A binder for this site on the outer membrane protein assembly factor BamE faced a mixed chemical problem. The target's strands offered aromatic and aliphatic side chains, which favor burial, but among them and in the nearby loops lay charged groups and backbone amides, which give up water at a cost unless they find new partners. All structures and binding effects described here were predicted by computation, not measured.

Target sequence: MRRMLALVLLGSLAACAGYRGGGLTPGQATLEQVLATMGPPATQWSDPDGSRRLAYPRGPMGVATFMVDIAPDGRLVRIEDVMVMSTFAKITAGMNTEEVLRVLGPPVAGWTSHYSLRDELVWGWRYCDDWNQLARFFVLFDASRRTVRSTMSLRESQAGYLNDDGGSNWCSR

Starting binder sequence: MLTRKEYYALFEKEAKANGMNADDIAQDFFFFMAYYRRRNGGDDGANIDSLTEEQFRKVLDAFFADKQ

In silico complex, binder last:
């Protein structure tokens, strides 16, 4: 019984640390330690100078996307939750889909849509707004050119998302 | 004006009439409401509580027409 309780507690601590990269020290942690702690990324980029960027989206069952930057020497530079308004402000008209992915990480796959009304491709991410309310950030692309036209932010409680009233508020902790 | 659950029931009925499962397309539909209203009304299309039943039916028809 005591050994089983200890294993459960250790497993819970490891899962919490893995979610946001807890225990990984910038300048010291290696790419191998990042992968061991956080698991494989959903997507990644390798740059010509040898640096890497790894994406760890946690939506829709969470409100974070952790972007991990690795220096050319394989050391951790930073782990950043990019689901914030200062990051969303970087998304501007004319950016292509790959540029948006590099900034925000992958969108929530089940929230991707195409509308013939204006030939628009729509990607969505989940975040917490400045009032700690669940919100979604959407990027609308020209579907043919795959370039950003505009963005929209919607508070979930006002937009009518009725299927998500199951009692969980990811923003009020 | 109808309650949100009454609006959802109308959406479910229309989805079934179009051979679709409402739960599979609900996330898309709730975004489409804001998307459609902003283009056609210029108001705060993000607030479902401001919809009349007539406005909701227009959104509903447009959504399923786009699903062709």
């Amino acid at each position: 019984m005591r050994r089983m309780l200890a294993l459960v507690l250790l497993g819970s601590l490891a899962a919490c640390a893995g979610y946001r990269g807890g225990g990984l020290t910038p300048g010291q942690a290696t790419l191998e330690q990042v992968l061991a702690t956080m698991g494989p990324p959903a997507t990644q980029w390798s740059d010509p100078d040898g640096s890497r960027r790894l994406a760890y989206p946690r939506g829709p069952m969470g409100v974070a996307t952790f972007m991990v930057d690795i220096a050319p020497d394989g050391r951790l530079v930073r782990i950043e939750d990019v689901m914030v308004m200062s990051t969303f402000a970087k998304i501007t008209a004319g950016m292509n889909t790959e540029e948006v992915l590099r900034v925000l990480g992958p969108p929530v796959a089940g929230w991707t849509s195409h509308y013939s009304l204006r030939d628009e491709l729509v990607w969505g991410w989940r975040y917490c707004d400045d009032w700690n309310q669940l919100a979604r950030f959407f990027v609308l692309f020209d579907a043919s050119r795959r370039t950003v036209r505009s963005t929209m932010s919607l508070r979930e409680s006002q937009a009518g998302y009725l299927n998500d009233d199951g009692g969980s508020n990811w923003c009020s902790r | 004006m109808l309650t949100r659950k009454e609006y959802y029931a109308l959406f479910e009925k229309e989805a079934k009439a179009n051979g679709m499962n409402a739960d599979d397309i609900a996330q898309d539909f709730f975004f489409f409401m804001a998307y459609y209203r902003r283009r056609n009304g210029g108001d705060d299309g993000a607030n479902i509580d401001s919809l009349t039943e007539e406005q909701f039916r227009k959104v509903l028809d447009a959504f399923f027409a786009d699903k062709q």

The 68-residue minibinder laid its second helix across the target's strands, with further contacts from its first helix, a loop and its third helix. Each step mutated the running best, initially the starting design, and was compared with it.

## Step 1: Q27L and F32I

The paired mutations Q27L and F32I, both in helix 2, ranked far worse. Binder Q27 had rested against target W111 and hydrogen-bonded to R136, while binder F32 had lain against target Y115. Leucine cannot make that hydrogen bond, and isoleucine has no aromatic face. The variant had no reliable pose, and this step alone could not apportion the loss.

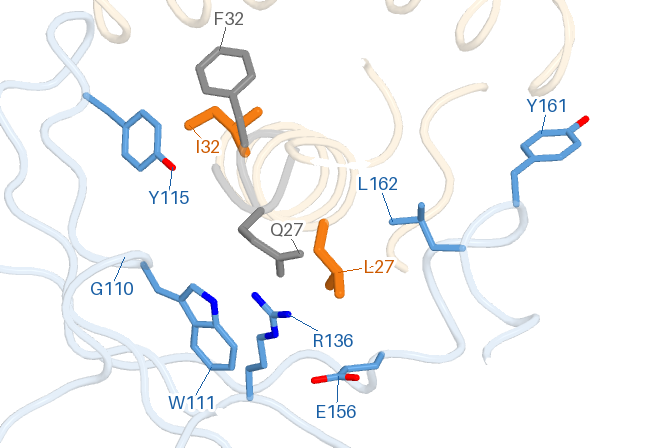
Q27L and F32I near target W111, Y115 and R136, with old side chains in gray, new ones in orange and target residues in blue. Each close-up shows one of several predicted models, with close polar atoms joined by dashes; the discussion ignores those that don't recur across predictions.

## Step 2: R4K

R4K was predicted to bind much more weakly. From helix 1, the arginine had hydrogen-bonded to the backbone of target S157 and touched L162. Lysine kept the charge but held no lasting contact, and binder D28 lost hydrogen bonds to target S113 and Y115. The reach and broad donor group of arginine probably mattered more than charge alone.

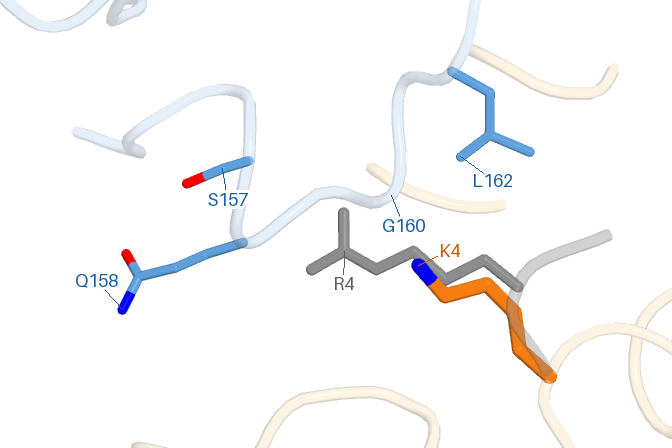
R4K with target S157, Q158, G160 and L162.

## Step 3: I48Y

The loop mutation I48Y was predicted to impair binding. Isoleucine had nestled against target A159 and G160 while its backbone bonded to that of Q158. Tyrosine settled against none of them, and the backbone bond between binder A46 and target A159 also disappeared. The bulky ring may have kept the two backbones from pairing.

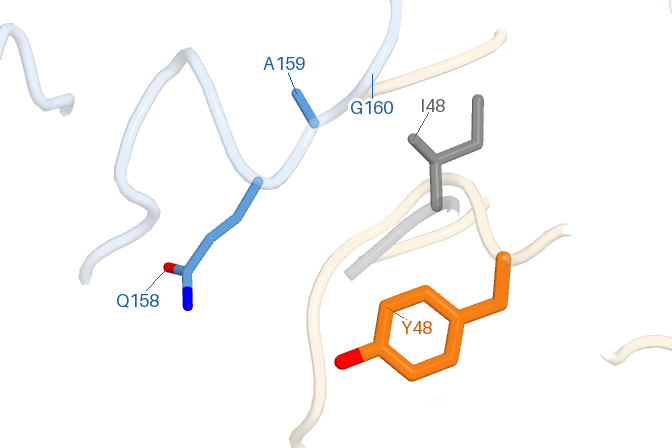
I48Y beside target Q158, A159 and G160.

## Step 4: R38P

The predicted effect of R38P was strongly negative. Arginine had leaned on target M152 from helix 2, whereas the proline variant could not be placed with confidence. Proline lacks the amide hydrogen that a helix needs, so distortion of the main binding helix may have added to the loss of the side chain.

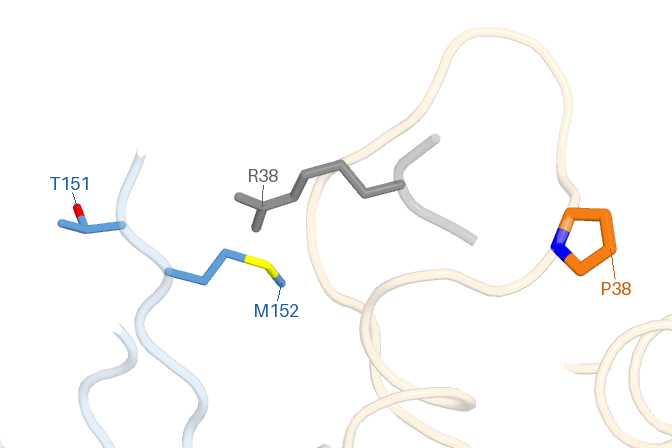
R38P near target T151 and M152, with the variant laid onto the earlier design's pose.

## Step 5: F31D

F31D was predicted to be highly deleterious. This helix 2 phenylalanine had occupied a hydrophobic patch formed by target Y115, V122, F138, L140 and M152. No dependable pose emerged with aspartate, which was presumably too small and too polar to replace a ring in such surroundings.

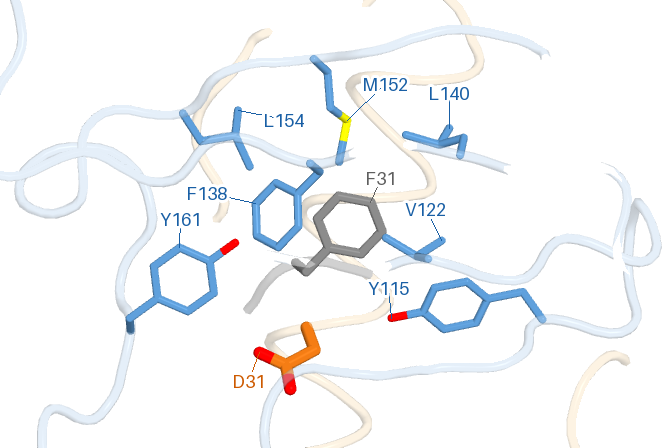
F31D among target Y115, V122, F138, L140 and M152.

## Step 6: D66P

With D66P, the design ranked far worse. From helix 3, the aspartate had touched target Y115 and S116 and hydrogen-bonded to the S116 side chain and the backbone of S116 and L117. Proline offered no carboxylate for this loop and might also have strained the helix. The variant's pose was uncertain.

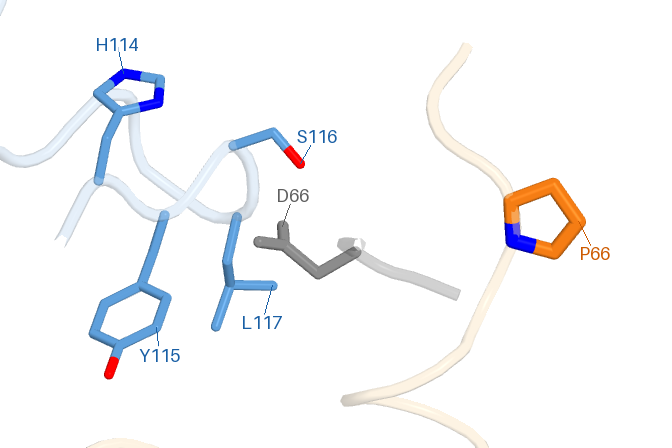
D66P near target Y115, S116 and L117, with the variant laid onto the earlier design's pose.

## Step 7: D28S

D28S was predicted to bind more weakly. The helix 2 aspartate had hydrogen-bonded to target S113 and Y115, but serine kept no stable contact. The binder shifted, bringing its F30 against target R136 and E156 and drawing its F31 away from L140. A short hydroxyl side chain apparently could not fix the helix in place as the carboxylate had.

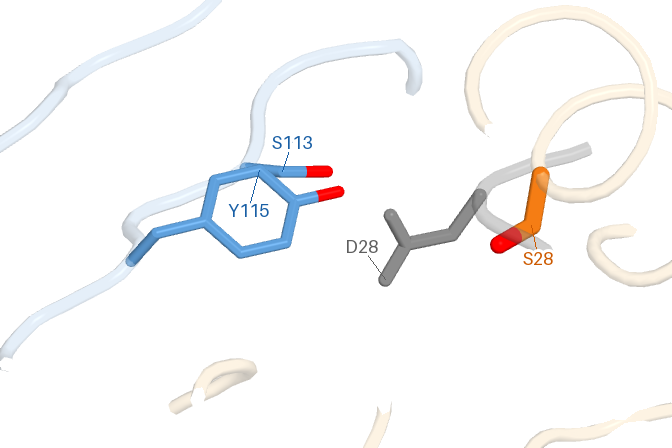
D28S with target S113 and Y115.

## Step 8: Q27E

Q27E ranked worse. Glutamate replaced the hydrogen bond to target R136 with a salt bridge, but no longer touched W111. Despite some new contacts elsewhere, binder R4 lost its bond to target S157, and binder D28 lost bonds to S113 and Y115. An attractive charge pair seemed not to repay the disturbance of the wider network.

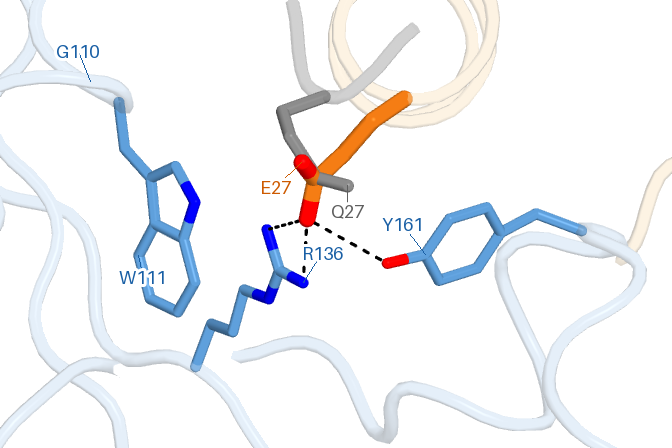
Q27E near target W111, R136 and Y161.

## Step 9: A34L and R38Q

Together, A34L and R38Q were predicted to impair binding severely. In helix 2, the alanine had sat against target L154 and the arginine against M152. Leucine may have crowded a close fit, or glutamine may have covered the methionine less well. With no trustworthy pose and both changes made at once, neither explanation could be singled out.

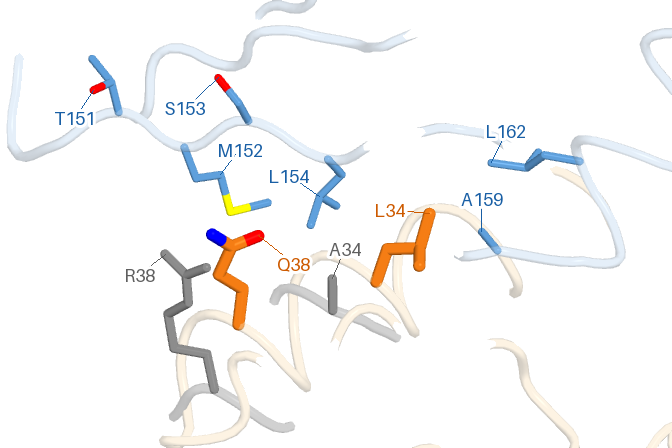
A34L and R38Q near target M152 and L154.

## Step 10: Q27I

For Q27I, the predicted effect was strongly negative. Isoleucine only grazed target R136 and N163, giving up both the hydrogen bond to R136 and the contact with W111. The binder's R4 and D28 again lost hydrogen bonds. A branched hydrocarbon appeared poorly suited to a position facing a charged donor.

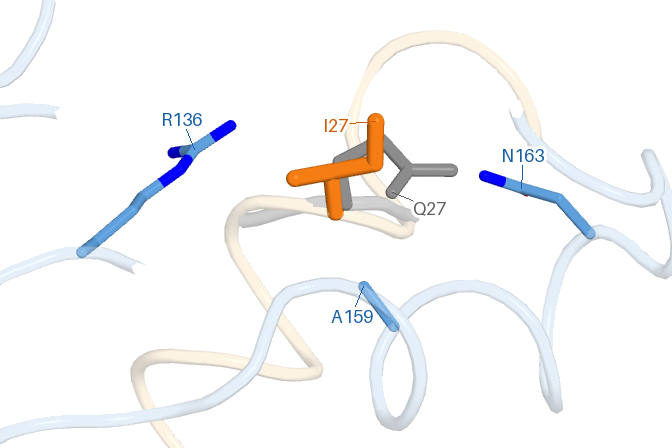
Q27I near target R136, A159 and N163, with the old binder laid onto the new pose.

## Step 11: Q27K

Q27K was predicted to be deleterious. Lysine put a positive charge near target R136 in place of a hydrogen bond, and the same bonds from binder R4 and D28 were lost. Repulsion could not be the whole explanation, since acidic and nonpolar replacements had also ranked worse. Glutamine's neutral amide seemed to satisfy the arginine while leaving the other contacts intact.

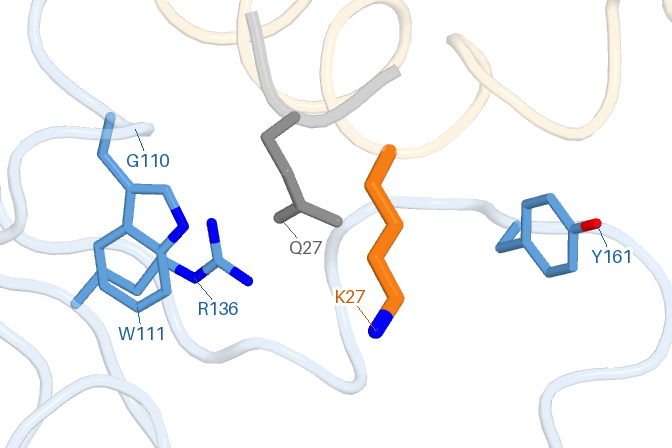
Q27K near target W111, R136 and Y161.

## Step 12: D66A

The D66A variant was predicted to bind far more weakly. Its methyl group could not reproduce the aspartate's hydrogen bonds to target S116 and L117, and no convincing pose was found. Because alanine suits helices well, this result suggested that the missing carboxylate, even without any strain, could account for the loss with proline too.

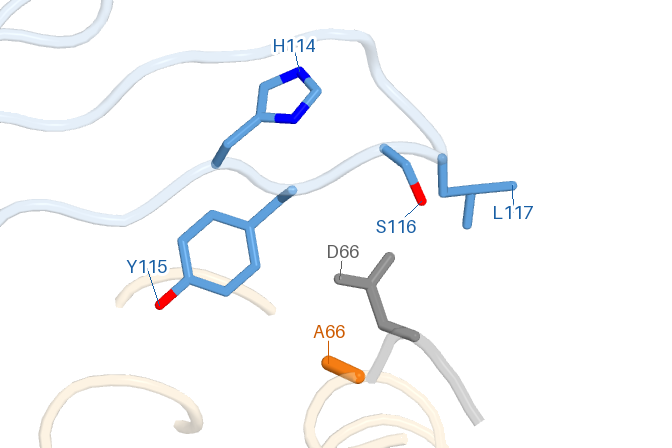
D66A beside target Y115, S116 and L117.

## Step 13: Y8W

Y8W, in helix 1, ranked far worse. Tryptophan touched target L162 just as tyrosine had, so the local contact did not explain the result. However, binder R4 lost its bond to target S157, and binder Q27 left W111 and R136 for Y161. The larger ring may have altered how the binder's helices sat together.

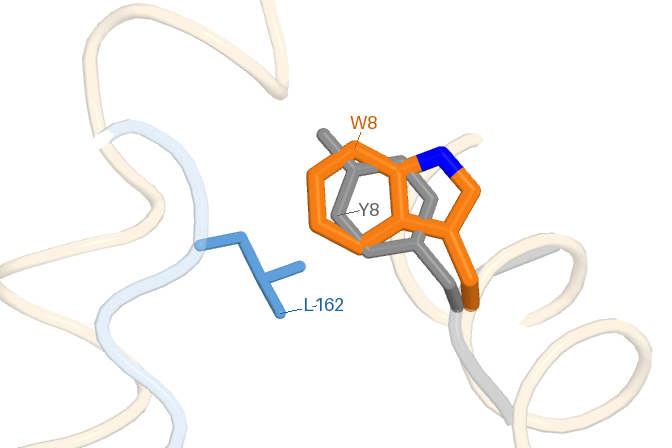
Y8W and target L162, with the old binder laid onto the new pose.

## Step 14: F32I

On its own, F32I was predicted to be highly deleterious. Phenylalanine had touched only target Y115, yet the isoleucine variant had no credible pose. The flat ring may have supported both that contact and the binder's fold better than a branched side chain could. This mutation could therefore have accounted for step 1 without any contribution from Q27L.

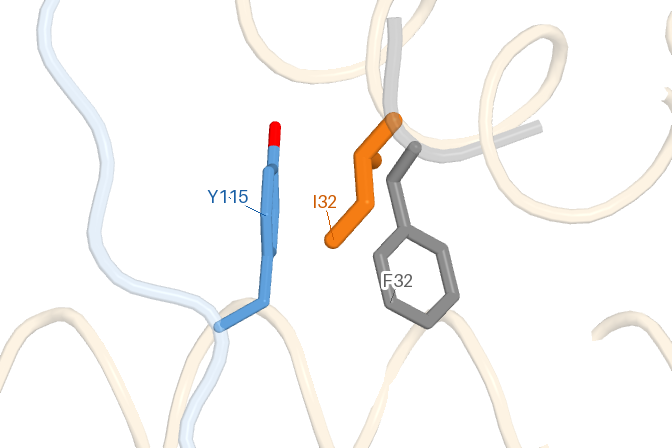
F32I next to target Y115.

## Step 15: A26H and F30K

Combining A26H with F30K in helix 2 was predicted to impair binding greatly. Histidine reached target L162, where alanine had made no regular contact, while lysine kept the phenylalanine's contacts with G160 and Y161 but not L162. Binder R4 and Q27 lost their hydrogen bonds to the target. Either the added bulk or the new charge could have been responsible.

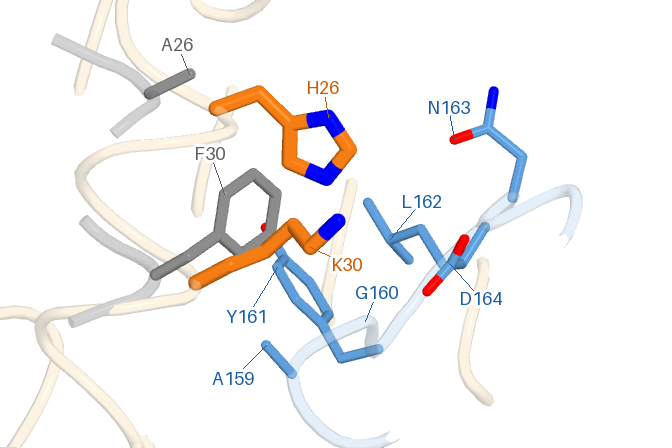
F30K and A26H near target G160, Y161 and L162.

## Step 16: F63Y

F63Y was predicted to improve binding. Neither phenylalanine nor tyrosine at this helix 3 position made persistent contact with the target, so the contacts did not explain the gain. The added hydroxyl may have acted indirectly, through the binder's own structure. This variant became the running best.

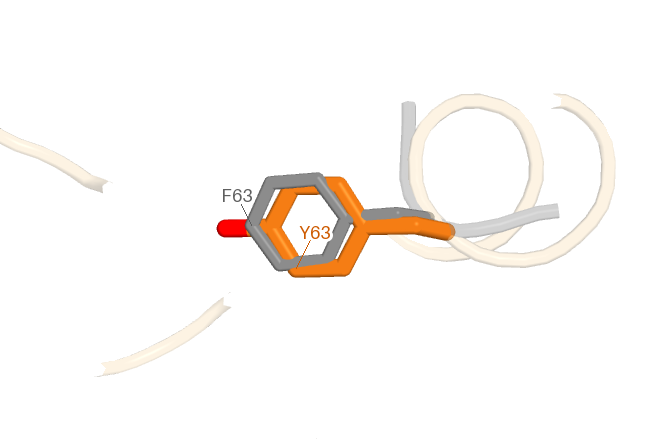
F63Y, with no target residue close enough to be drawn.

## Step 17: F30I and G45D

Added to the Y63 design, F30I and G45D were predicted to be beneficial. In the running best, binder F30 had touched target G160 and Y161. Isoleucine kept both and added A159, although binder Y8 lost contact with target L162. Loop position 45 stayed clear of the target as either glycine or aspartate.

A compact hydrophobic side chain may have fitted this stretch of target more closely, or aspartate may have restrained the binder's loop. Neither mutation was tested alone, and both were carried forward.

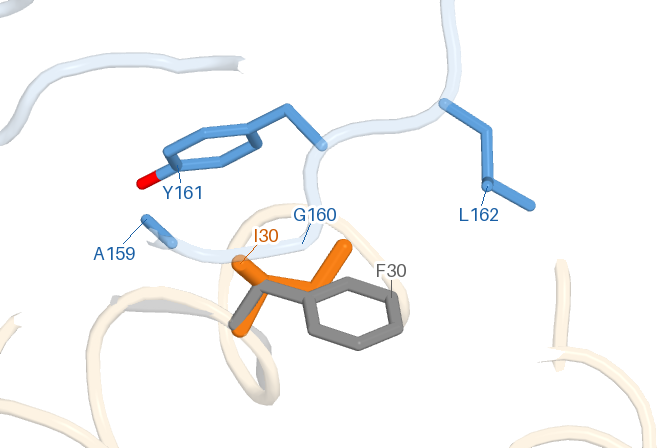
F30I beside target A159, G160, Y161 and L162.

## Step 18: F31N and A62L

F31N with A62L ranked far worse than the running best. Binder F31 had contacted target Y115, V122, F138, M152 and L154. Asparagine kept only F138 and hydrogen-bonded to R136, and the binder shifted. Position 62, in helix 3, had no settled target contact before or after. The similar result with F31D pointed to the lost ring, though A62L could have contributed.

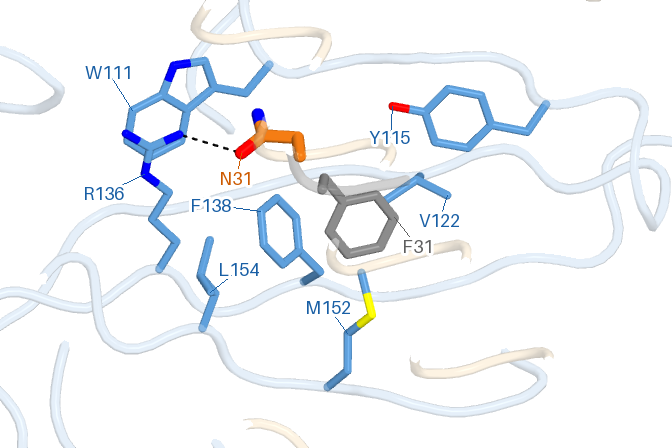
F31N among target Y115, V122, R136, F138, M152 and L154.

## What the predictions favor

The best design was the one from step 17, carrying F30I, G45D and F63Y. It ranked far better than the start, and its interface was predicted with confidence.

Final binder sequence: MLTRKEYYALFEKEAKANGMNADDIAQDFIFFMAYYRRRNGGDDDANIDSLTEEQFRKVLDAYFADKQ

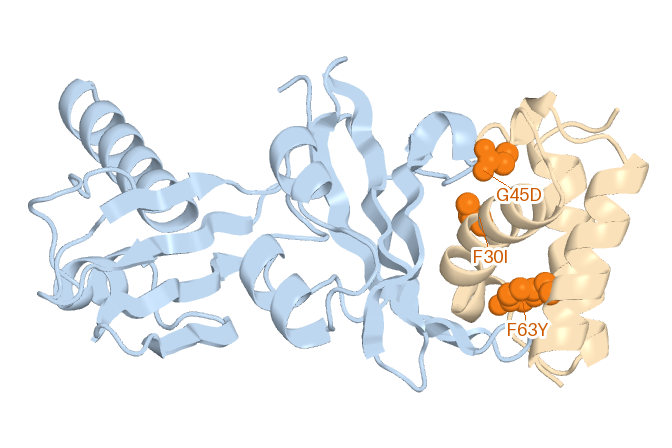
The final complex, with the target in pale blue, the binder in pale orange and the side chains that differ from the start as orange spheres.

The predictions favored a hydrophobic center on binder helix 2, with aromatic F31 on the patch around target V122 and F138, and F32 against target Y115. Alongside them, binder A34 met target L154, R38 met M152, and Y35 lay against Y115 and L140 while bonding to E120, although Y35 was never varied. Isoleucine at binder position 30, tested only with D45, fitted against target A159 to Y161.

Around this center, the predictions favored specific polar partners: binder R4 for the target S157 backbone, neutral Q27 for R136, D28 for S113 and Y115, and D66 for the S116 and L117 loop. In the binder's own loop, A46 and I48 paired backbones with target A159 and Q158.

Changes to avoid, by these predictions, included small polar residues at binder position 31, isoleucine at 32, a charged or branched nonpolar residue at 27, lysine at 4, larger rings at 8 or 48, proline at 38, and loss of the carboxylate at 28 or 66. The favored designs kept the aromatic center and the hydrogen bonds around it together.